The target is sporulation protein Spo0E from Ammoniphilus.

Target sequence: MSLADSTHRSSVKLGLDALLEEICRLRSRLNEMSLEVGNLSNPSIVEISQQLDQKLNAYEQMKNKQAC

Starting binder sequence: MKEKKLSKREILLLFMIIARQEYIRRVGILEDSEEVEEEIEKFLEMMSEEDRRKYEEFEKKVLEIFDKYLETKSYSELQKIIKRIAMDILNKD

Modelled complex:
């Protein structure tokens, strides 16, 4: 058993925690921008929304690796 | 408060934001966000009667999709289904 195996398991847990922090931060930022009147057409909101979707996909994929 | 004319693109974005918040709530990965719900209610109050009716139809369908498929479909698959539903509703005019 190599150090790579131990590092992989620790990296997955750190990766999941990091993704949750990013999801939380992106949601908070999206909420802050949405509170500004007339800001729904701002391209930054679309960008943040897309990043949030990407992080949710990544979280799910990484969690599925751990379960398997 | 006056009705605000939201474009179809803006309404689609709002619909998808709402659906994602419901997904997050059901999966339980983050706490509920009262601020997002308050913003959504604010925009719903600004919507025309027709657009609010479309939102109600959308919300009902999203809840049915999550009830049936949350445990068996990936987020990416759910998002595609929900986006198709939103676009169909918004293009009925």
């Amino acid at each position: 058993m190599s150090l790579a195996d131990s590092t992989h398991r620790s990296s997955v847990k750190l990766g999941l925690d990091a993704l949750l922090e990013e999801i939380c931060r992106l949601r908070s930022r999206l909420n802050e921008m949405s509170l500004e009147v007339g800001n729904l057409s701002n391209p930054s909101i679309v960008e943040i929304s897309q990043q949030l979707d990407q992080k949710l996909n990544a979280y799910e994929q990484m969690k599925n690796k751990q379960a398997c | 408060m006056k009705e605000k004319k939201l474009s179809k693109r803006e309404i689609l974005l709002l619909f998808m934001i709402i659906a994602r918040q419901e997904y997050i709530r059901r999966v339980g990965i983050l706490e509920d966000s009262e601020e997002v719900e308050e913003e959504i209610e604010k925009f719903l109050e600004m919507m025309s009667e027709e657009d609010r009716r479309k939102y109600e139809e959308f919300e009902k369908k999203v809840l049915e999709i999550f009830d049936k498929y949350l445990e068996t479909k990936s987020y990416s698959e759910l998002q595609k289904i929900i986006k198709r539903i939103a676009m169909d509703i918004l293009n009925k005019d």

Every structure and binding outcome described here is a computed prediction, and none has been measured in an experiment.

The first step makes the replacements R20→V and L30→Q in the binder, and the variant is likely to bind less avidly than the starting design. R20, on the binder's first helix, forms a salt bridge with target D53, hydrogen-bonds to S49 and lies against L52 and L56. Valine, short and uncharged, keeps only L52. In the binder's loop, Q30 gains a hydrogen bond to target R27 but gives up leucine's contact with I23. Either loss could be responsible, and the starting design remains the current lead.

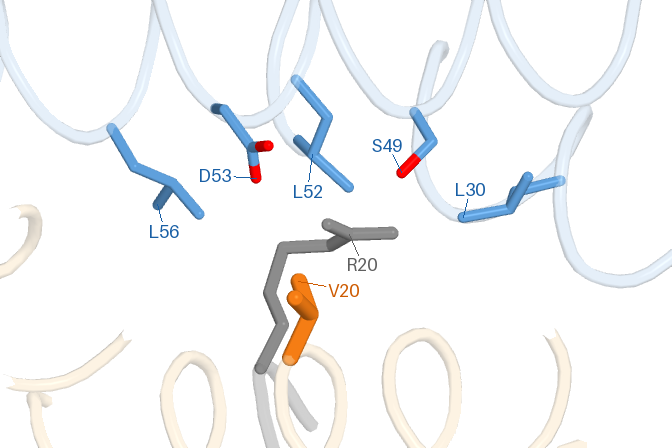
R20→V beside target S49, L52, D53 and L56, with the old side chain in gray, the new one in orange and target residues in blue. Here and below, any dashes link polar atoms that lie close in one sampled model; the description keeps to bonds found in a majority of the models.

The next step pairs R20→V with V36→F, and predicted binding is weaker than that of the current lead. F36, on the second helix, rests against target N31 just as valine does, while V20 again reaches only L52. Since this setback and the previous one share R20→V, the missing arginine is the likeliest cause.

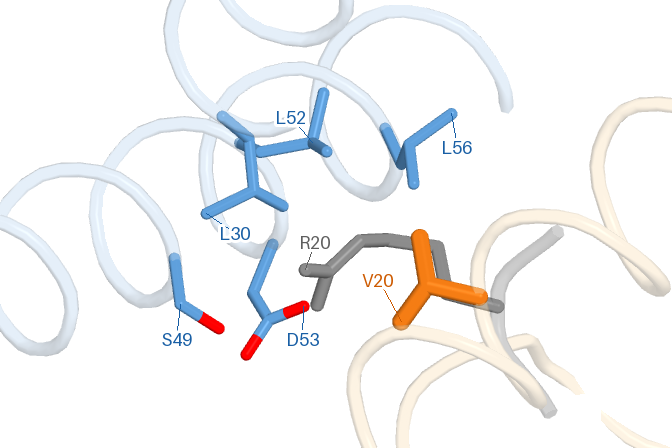
R20→V with target L30, S49, L52, D53 and L56.

E39→P and Y75→P together may leave the binder about as potent as the current lead. On the second helix, position 39 goes from lying against target S34 and L35 to grazing L35. On the fourth, P75 loses tyrosine's hydrogen bonds to target D53 and E60 but sits against L56, N57 and E60. Proline usually disturbs a helix, so the tolerance is surprising, and it suggests that these particular bonds are dispensable here. Neither replacement is kept.

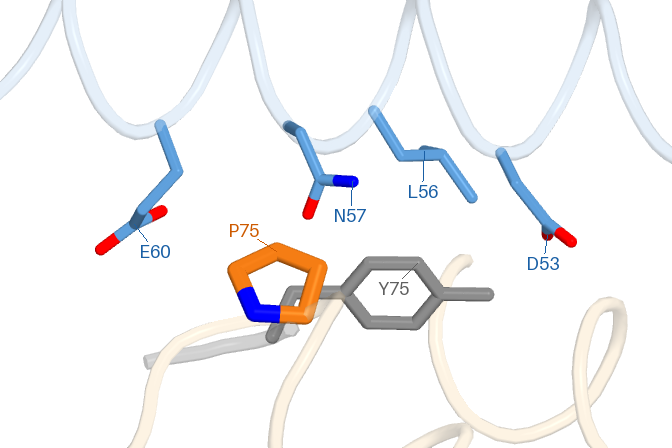
Y75→P with target D53, L56, N57 and E60.

For E10→Q with I24→N, the computed verdict is strongly detrimental. Both sit on the first helix, where E10 touches target L40 and I24 just reaches R27 and L56. The variant cannot be placed reliably on the target, so there are no new contacts to read. Putting a small polar amide in place of a hydrophobic side chain is the more drastic change, making I24→N a plausible but unproven culprit.

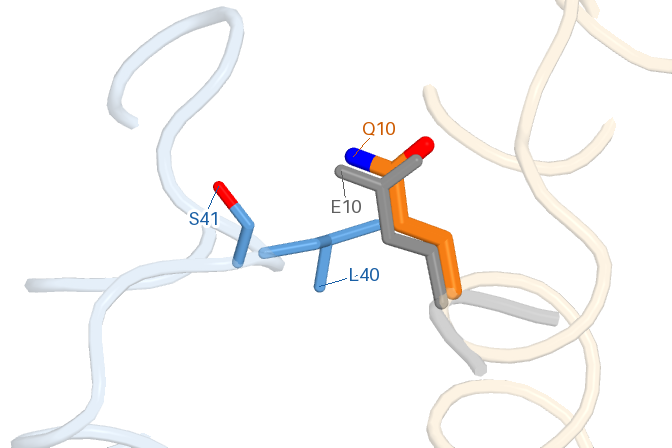
E10→Q near target L40 and S41, with the variant laid onto the earlier design's pose.

The variant carrying R20→L and I24→W is likely to bind far less avidly than the current lead. Again no dependable binding arrangement emerges. Leucine cannot pair with target D53 as arginine does, and tryptophan may be too bulky for the space by R27 and L56, but the two effects cannot be separated.

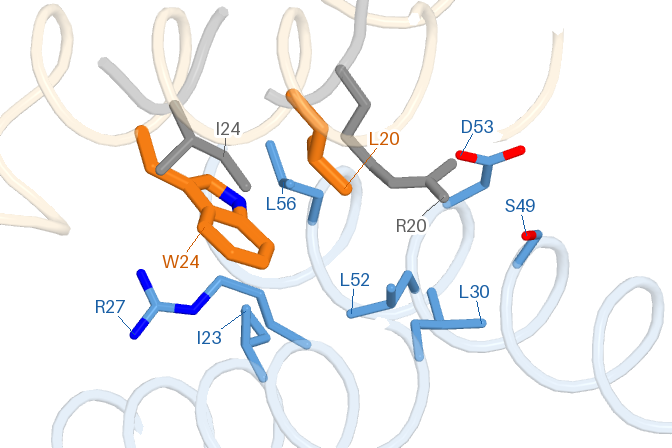
R20→L and I24→W with target R27, S49, L52, D53 and L56.

With Q21→N and I24→M, predicted binding is stronger than that of the current lead. Where isoleucine only brushes target R27 and L56, M24 settles against both. Its flexible, unbranched chain plausibly suits a surface made of a leucine and the hydrocarbon stem of an arginine. N21 makes only glancing contact with target R27 and N31. Elsewhere, binder E39 gains a salt bridge to R27, while binder R20 loses its hydrogen bond to S49. The credit cannot be divided, and both replacements pass into the new lead.

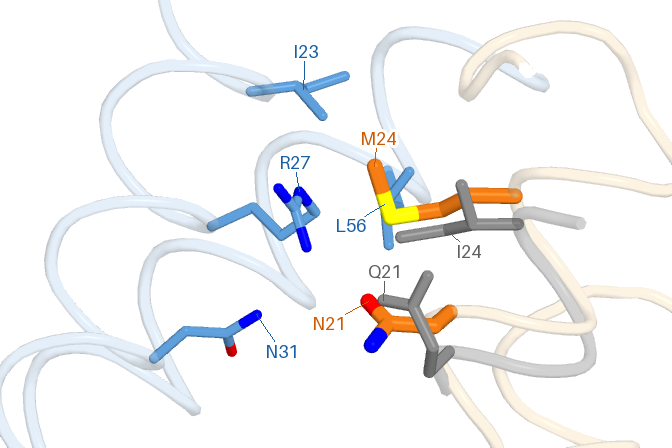
I24→M and Q21→N with target I23, R27, N31 and L56.

N21→D and Q79→R are predicted to render the binder more potent than the current lead. Each turns a faint contact by a neutral amide into a charge pair. D21, much the same shape as asparagine, forms a salt bridge with target R27. R79, on the fourth helix, lies against target D53 and forms a salt bridge with it, joining binder R20 at that carboxylate. R20 also recovers its bond to S49. Complementary charge is a reasonable explanation, though neither replacement is tested alone. This variant becomes the current lead.

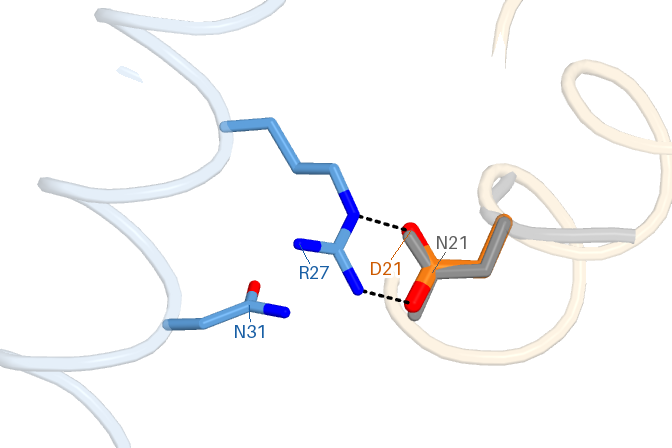
N21→D with target R27 and N31.

The step combining I17→V and I29→A is computed to be detrimental. I17, on the first helix, rests on target L30, which the shorter valine scarcely reaches. I29, in the loop, covers target L20 and Y59, and alanine retains only Y59. Both replacements trim carbon from hydrophobic contacts, so the likely cost is a less complete fit against the target's nonpolar surface.

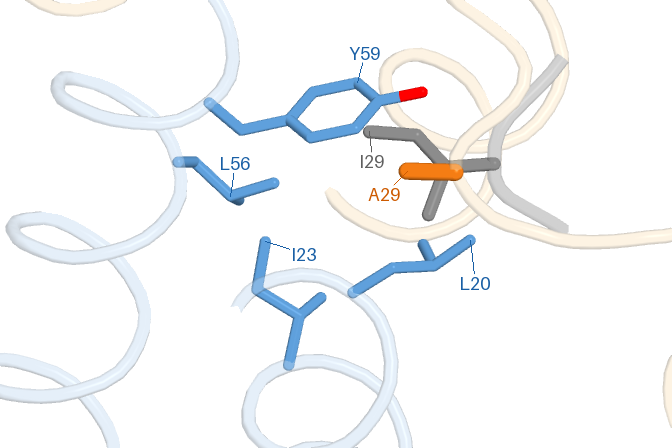
I29→A with target L20, I23, L56 and Y59.

A variant with E10→Q and L30→I is likely to bind about as well as the current lead. Q10 stays against target L40 and adds a hydrogen bond to S41, while I30 lies on target R27 as leucine does. The extra bond brings no evident benefit, perhaps because water serves that serine equally well, and the lead stands. The tolerance of Q10 here also points toward I24→N as the cause of the earlier large loss, although the background has since changed.

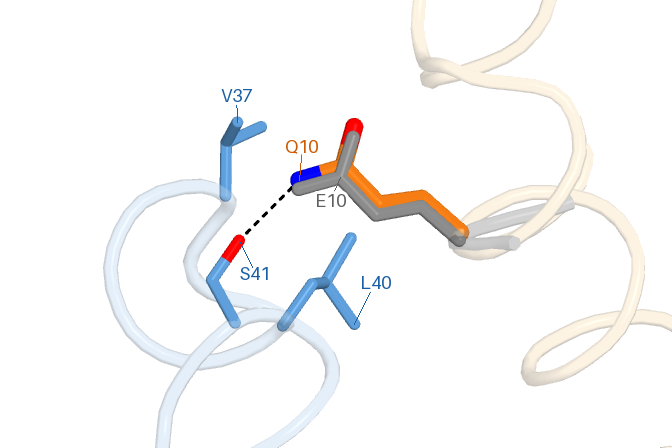
E10→Q with target V37, L40 and S41.

When V27→I accompanies L30→I, predicted binding is on par with that of the current lead. Binder position 27, on the first helix, only skims target K63 with either side chain, and binder I30 again preserves the contact with target R27. These conservative exchanges alter the interface very little, and neither is carried forward.

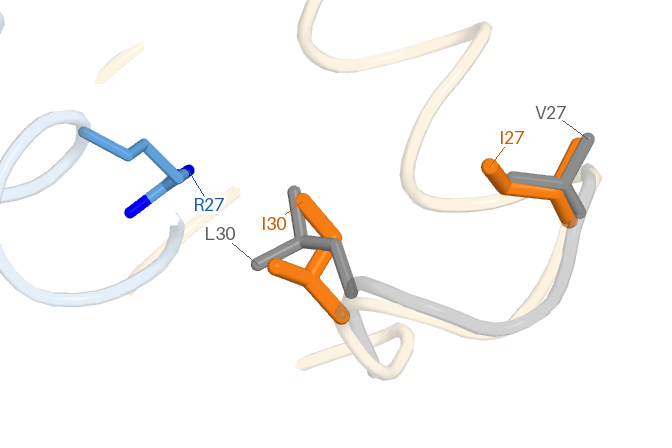
L30→I and V27→I with target R27.

K42→E and D51→N may leave the binder roughly equal in potency to the current lead. Position 42, on the second helix, touches target L35 whichever charge it carries, suggesting that the contact relies on the side chain's hydrocarbon portion. Position 51, on the third helix, has no lasting contact with the target before or after. The lead is unchanged.

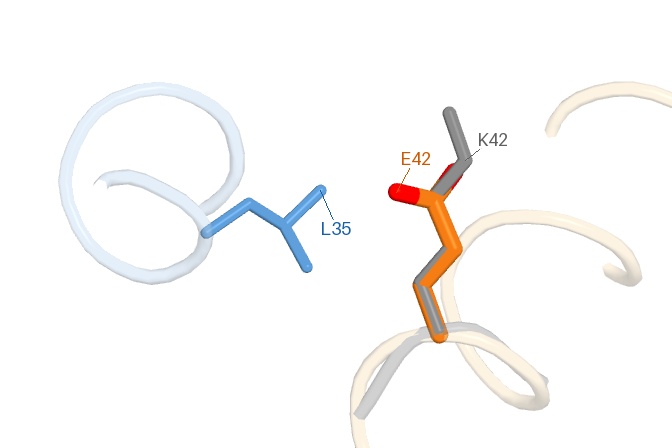
K42→E with target L35.

The computed effect of K4→I with R20→M is strongly detrimental. I4, near the binder's N-terminus, finds a contact with target V37 that lysine lacks. M20 keeps arginine's contacts with target L52 and L56 but loses the salt bridge to D53 and the hydrogen bond to S49. Binder E39 also loses its bonds to target R27 and N31. Methionine approximates arginine's stem without its charged tip, so the result suggests that hydrophobic contact alone is insufficient at position 20.

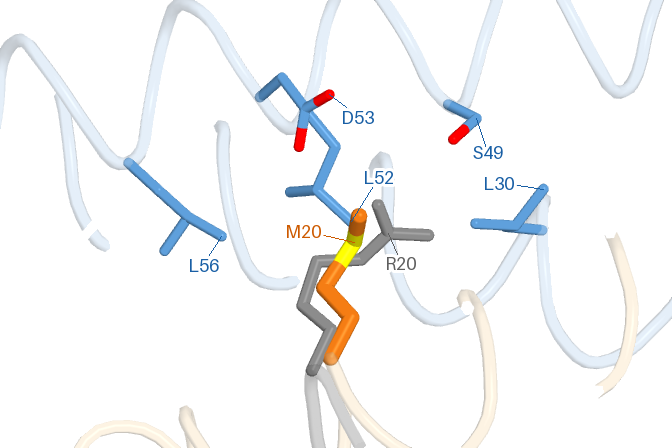
R20→M with target L30, S49, L52, D53 and L56.

The variant with K4→R and I29→E is likely to bind far less avidly than the current lead. Position 4 stays clear of the target with either basic residue. E29 still lies against target L20 and Y59, and even adds a hydrogen bond to Y59 and a salt bridge to K63. The new bonds do not account for the outcome. A plausible inference is that stripping water from a carboxylate in this hydrophobic patch costs more than they repay.

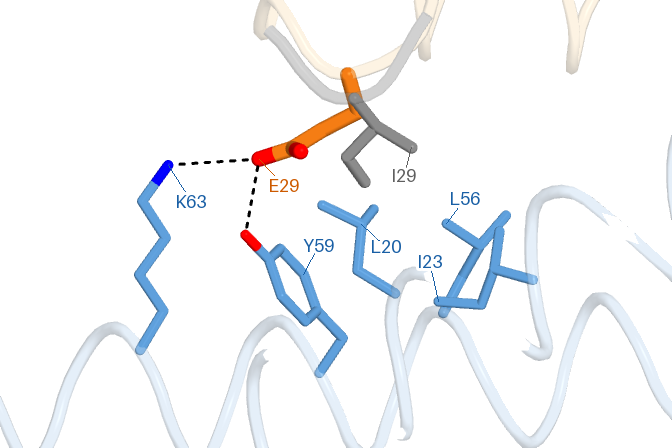
I29→E with target L20, I23, L56, Y59 and K63.

For V36→T with R79→P, modelled binding is weaker than that of the current lead. Binder position 36 is at the fringe of target R27 both before and after. P79 loses the salt bridge to target D53 and hardly reaches that residue, and binder R20 loses its bond to S49. The result is consistent with a useful charge pair at position 79, though proline could also distort the helix.

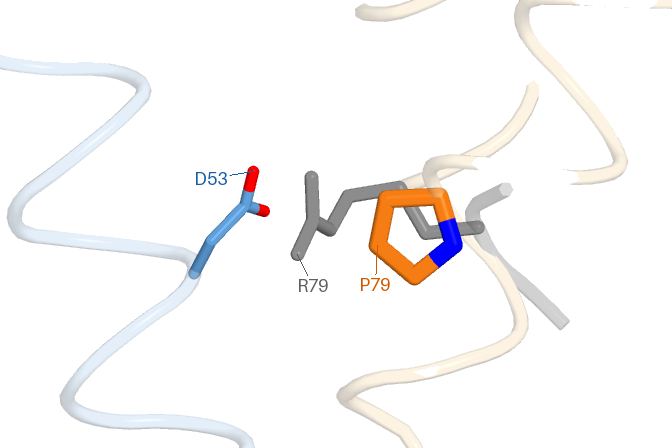
R79→P with target D53.

E10→W and F43→M may render the binder less potent than the current lead. Tryptophan extends the contact at position 10 from target L40 to S34, N39 and I45, but binder L14 and M46 both lose touch with L40. On the second helix, M43 keeps phenylalanine's contacts with target N31 and L35 and drops S34. The large indole may be disturbing an existing fit around L40, or the phenyl ring may be missed, and this step cannot distinguish the two.

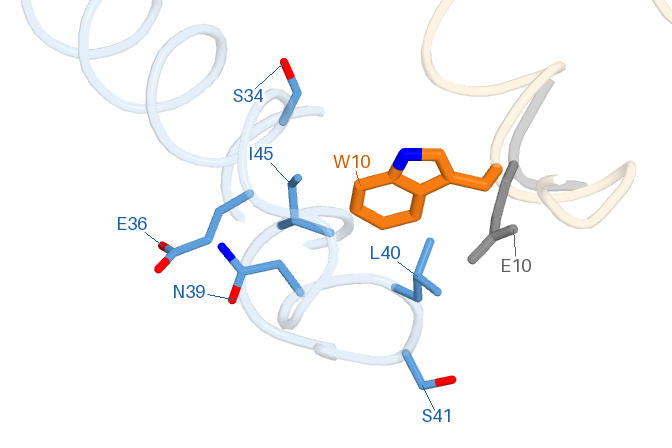
E10→W with target S34, N39, L40, S41 and I45.

For E10→V with R20→Y, the computed verdict is strongly detrimental. Y20 lies against target L30, L52, D53 and L56 and hydrogen-bonds to both S49 and D53, but it cannot form a salt bridge. V10 still touches target L40, although binder L6, L14 and M46 no longer do. A neutral hydroxyl seems a poor substitute for the charge at position 20, and the loosening around L40 may add to the loss.

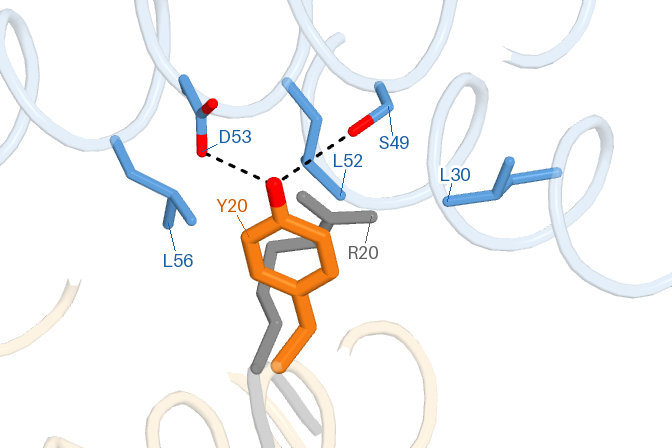
R20→Y with target L30, S49, L52, D53 and L56.

The variant bearing R20→F and D21→E is likely to bind far less avidly than the current lead. It has no trustworthy placement on the target, so its contacts are unknown. E21 retains the charge that pairs with target R27, on a longer arm, whereas F20 offers D53 neither charge nor a hydrogen bond. As every other variant lacking R20 also falls behind, R20→F is the stronger suspect.

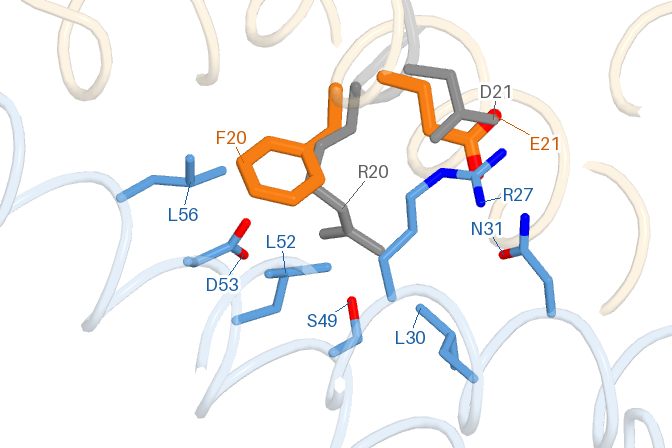
R20→F and D21→E with target R27, S49, L52, D53 and L56, with the variant laid onto the earlier design's pose.

The best design overall carries Q21→D (by way of asparagine), I24→M and Q79→R. It is predicted to bind far better than the starting design, with a confidently modelled interface.

Final binder sequence: MKEKKLSKREILLLFMIIARDEYMRRVGILEDSEEVEEEIEKFLEMMSEEDRRKYEEFEKKVLEIFDKYLETKSYSELRKIIKRIAMDILNKD

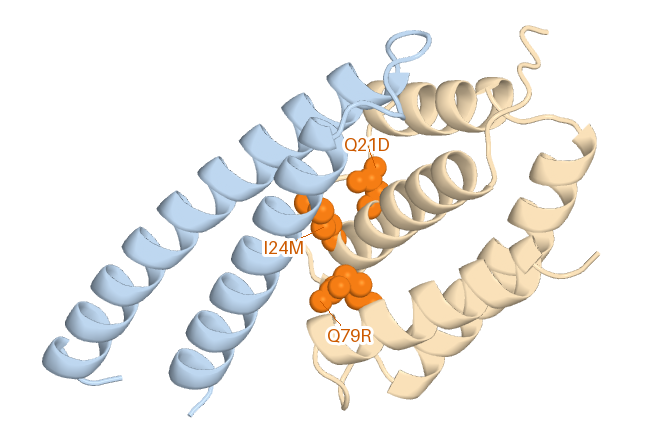
The whole final complex, with the target in pale blue, the binder in pale orange and the side chains that differ from the start as orange spheres.

Against this target, the predictions favor a binder that answers two charges. Target D53 is best met by arginine at binder position 20, whose stem also covers L52 and L56, supported by arginine at 79. Target R27 is met by aspartate at 21, alongside binder E39. Because replacements always come in pairs, these assignments are inferences, and the best supported is the preference for R20.

Around the charges, the predictions favor hydrophobic side chains of fitting size: methionine at 24 against target R27 and L56, isoleucine at 17 against target L30, and isoleucine at 29 against target L20 and Y59. Binder L6, L14, F43 and M46 cover the region of target L35 and L40. Positions 4 and 51 lie off the interface, the charge at 42 seems unimportant, and conservative changes at 27 and 30 are tolerated.

The predictions argue against uncharged residues at 20, even those that hydrogen-bond, and against a charge at 29, even one that finds a partner. With less certainty, they also disfavor smaller side chains at 17 and 29, asparagine or tryptophan at 24, tryptophan at 10 and proline at 79.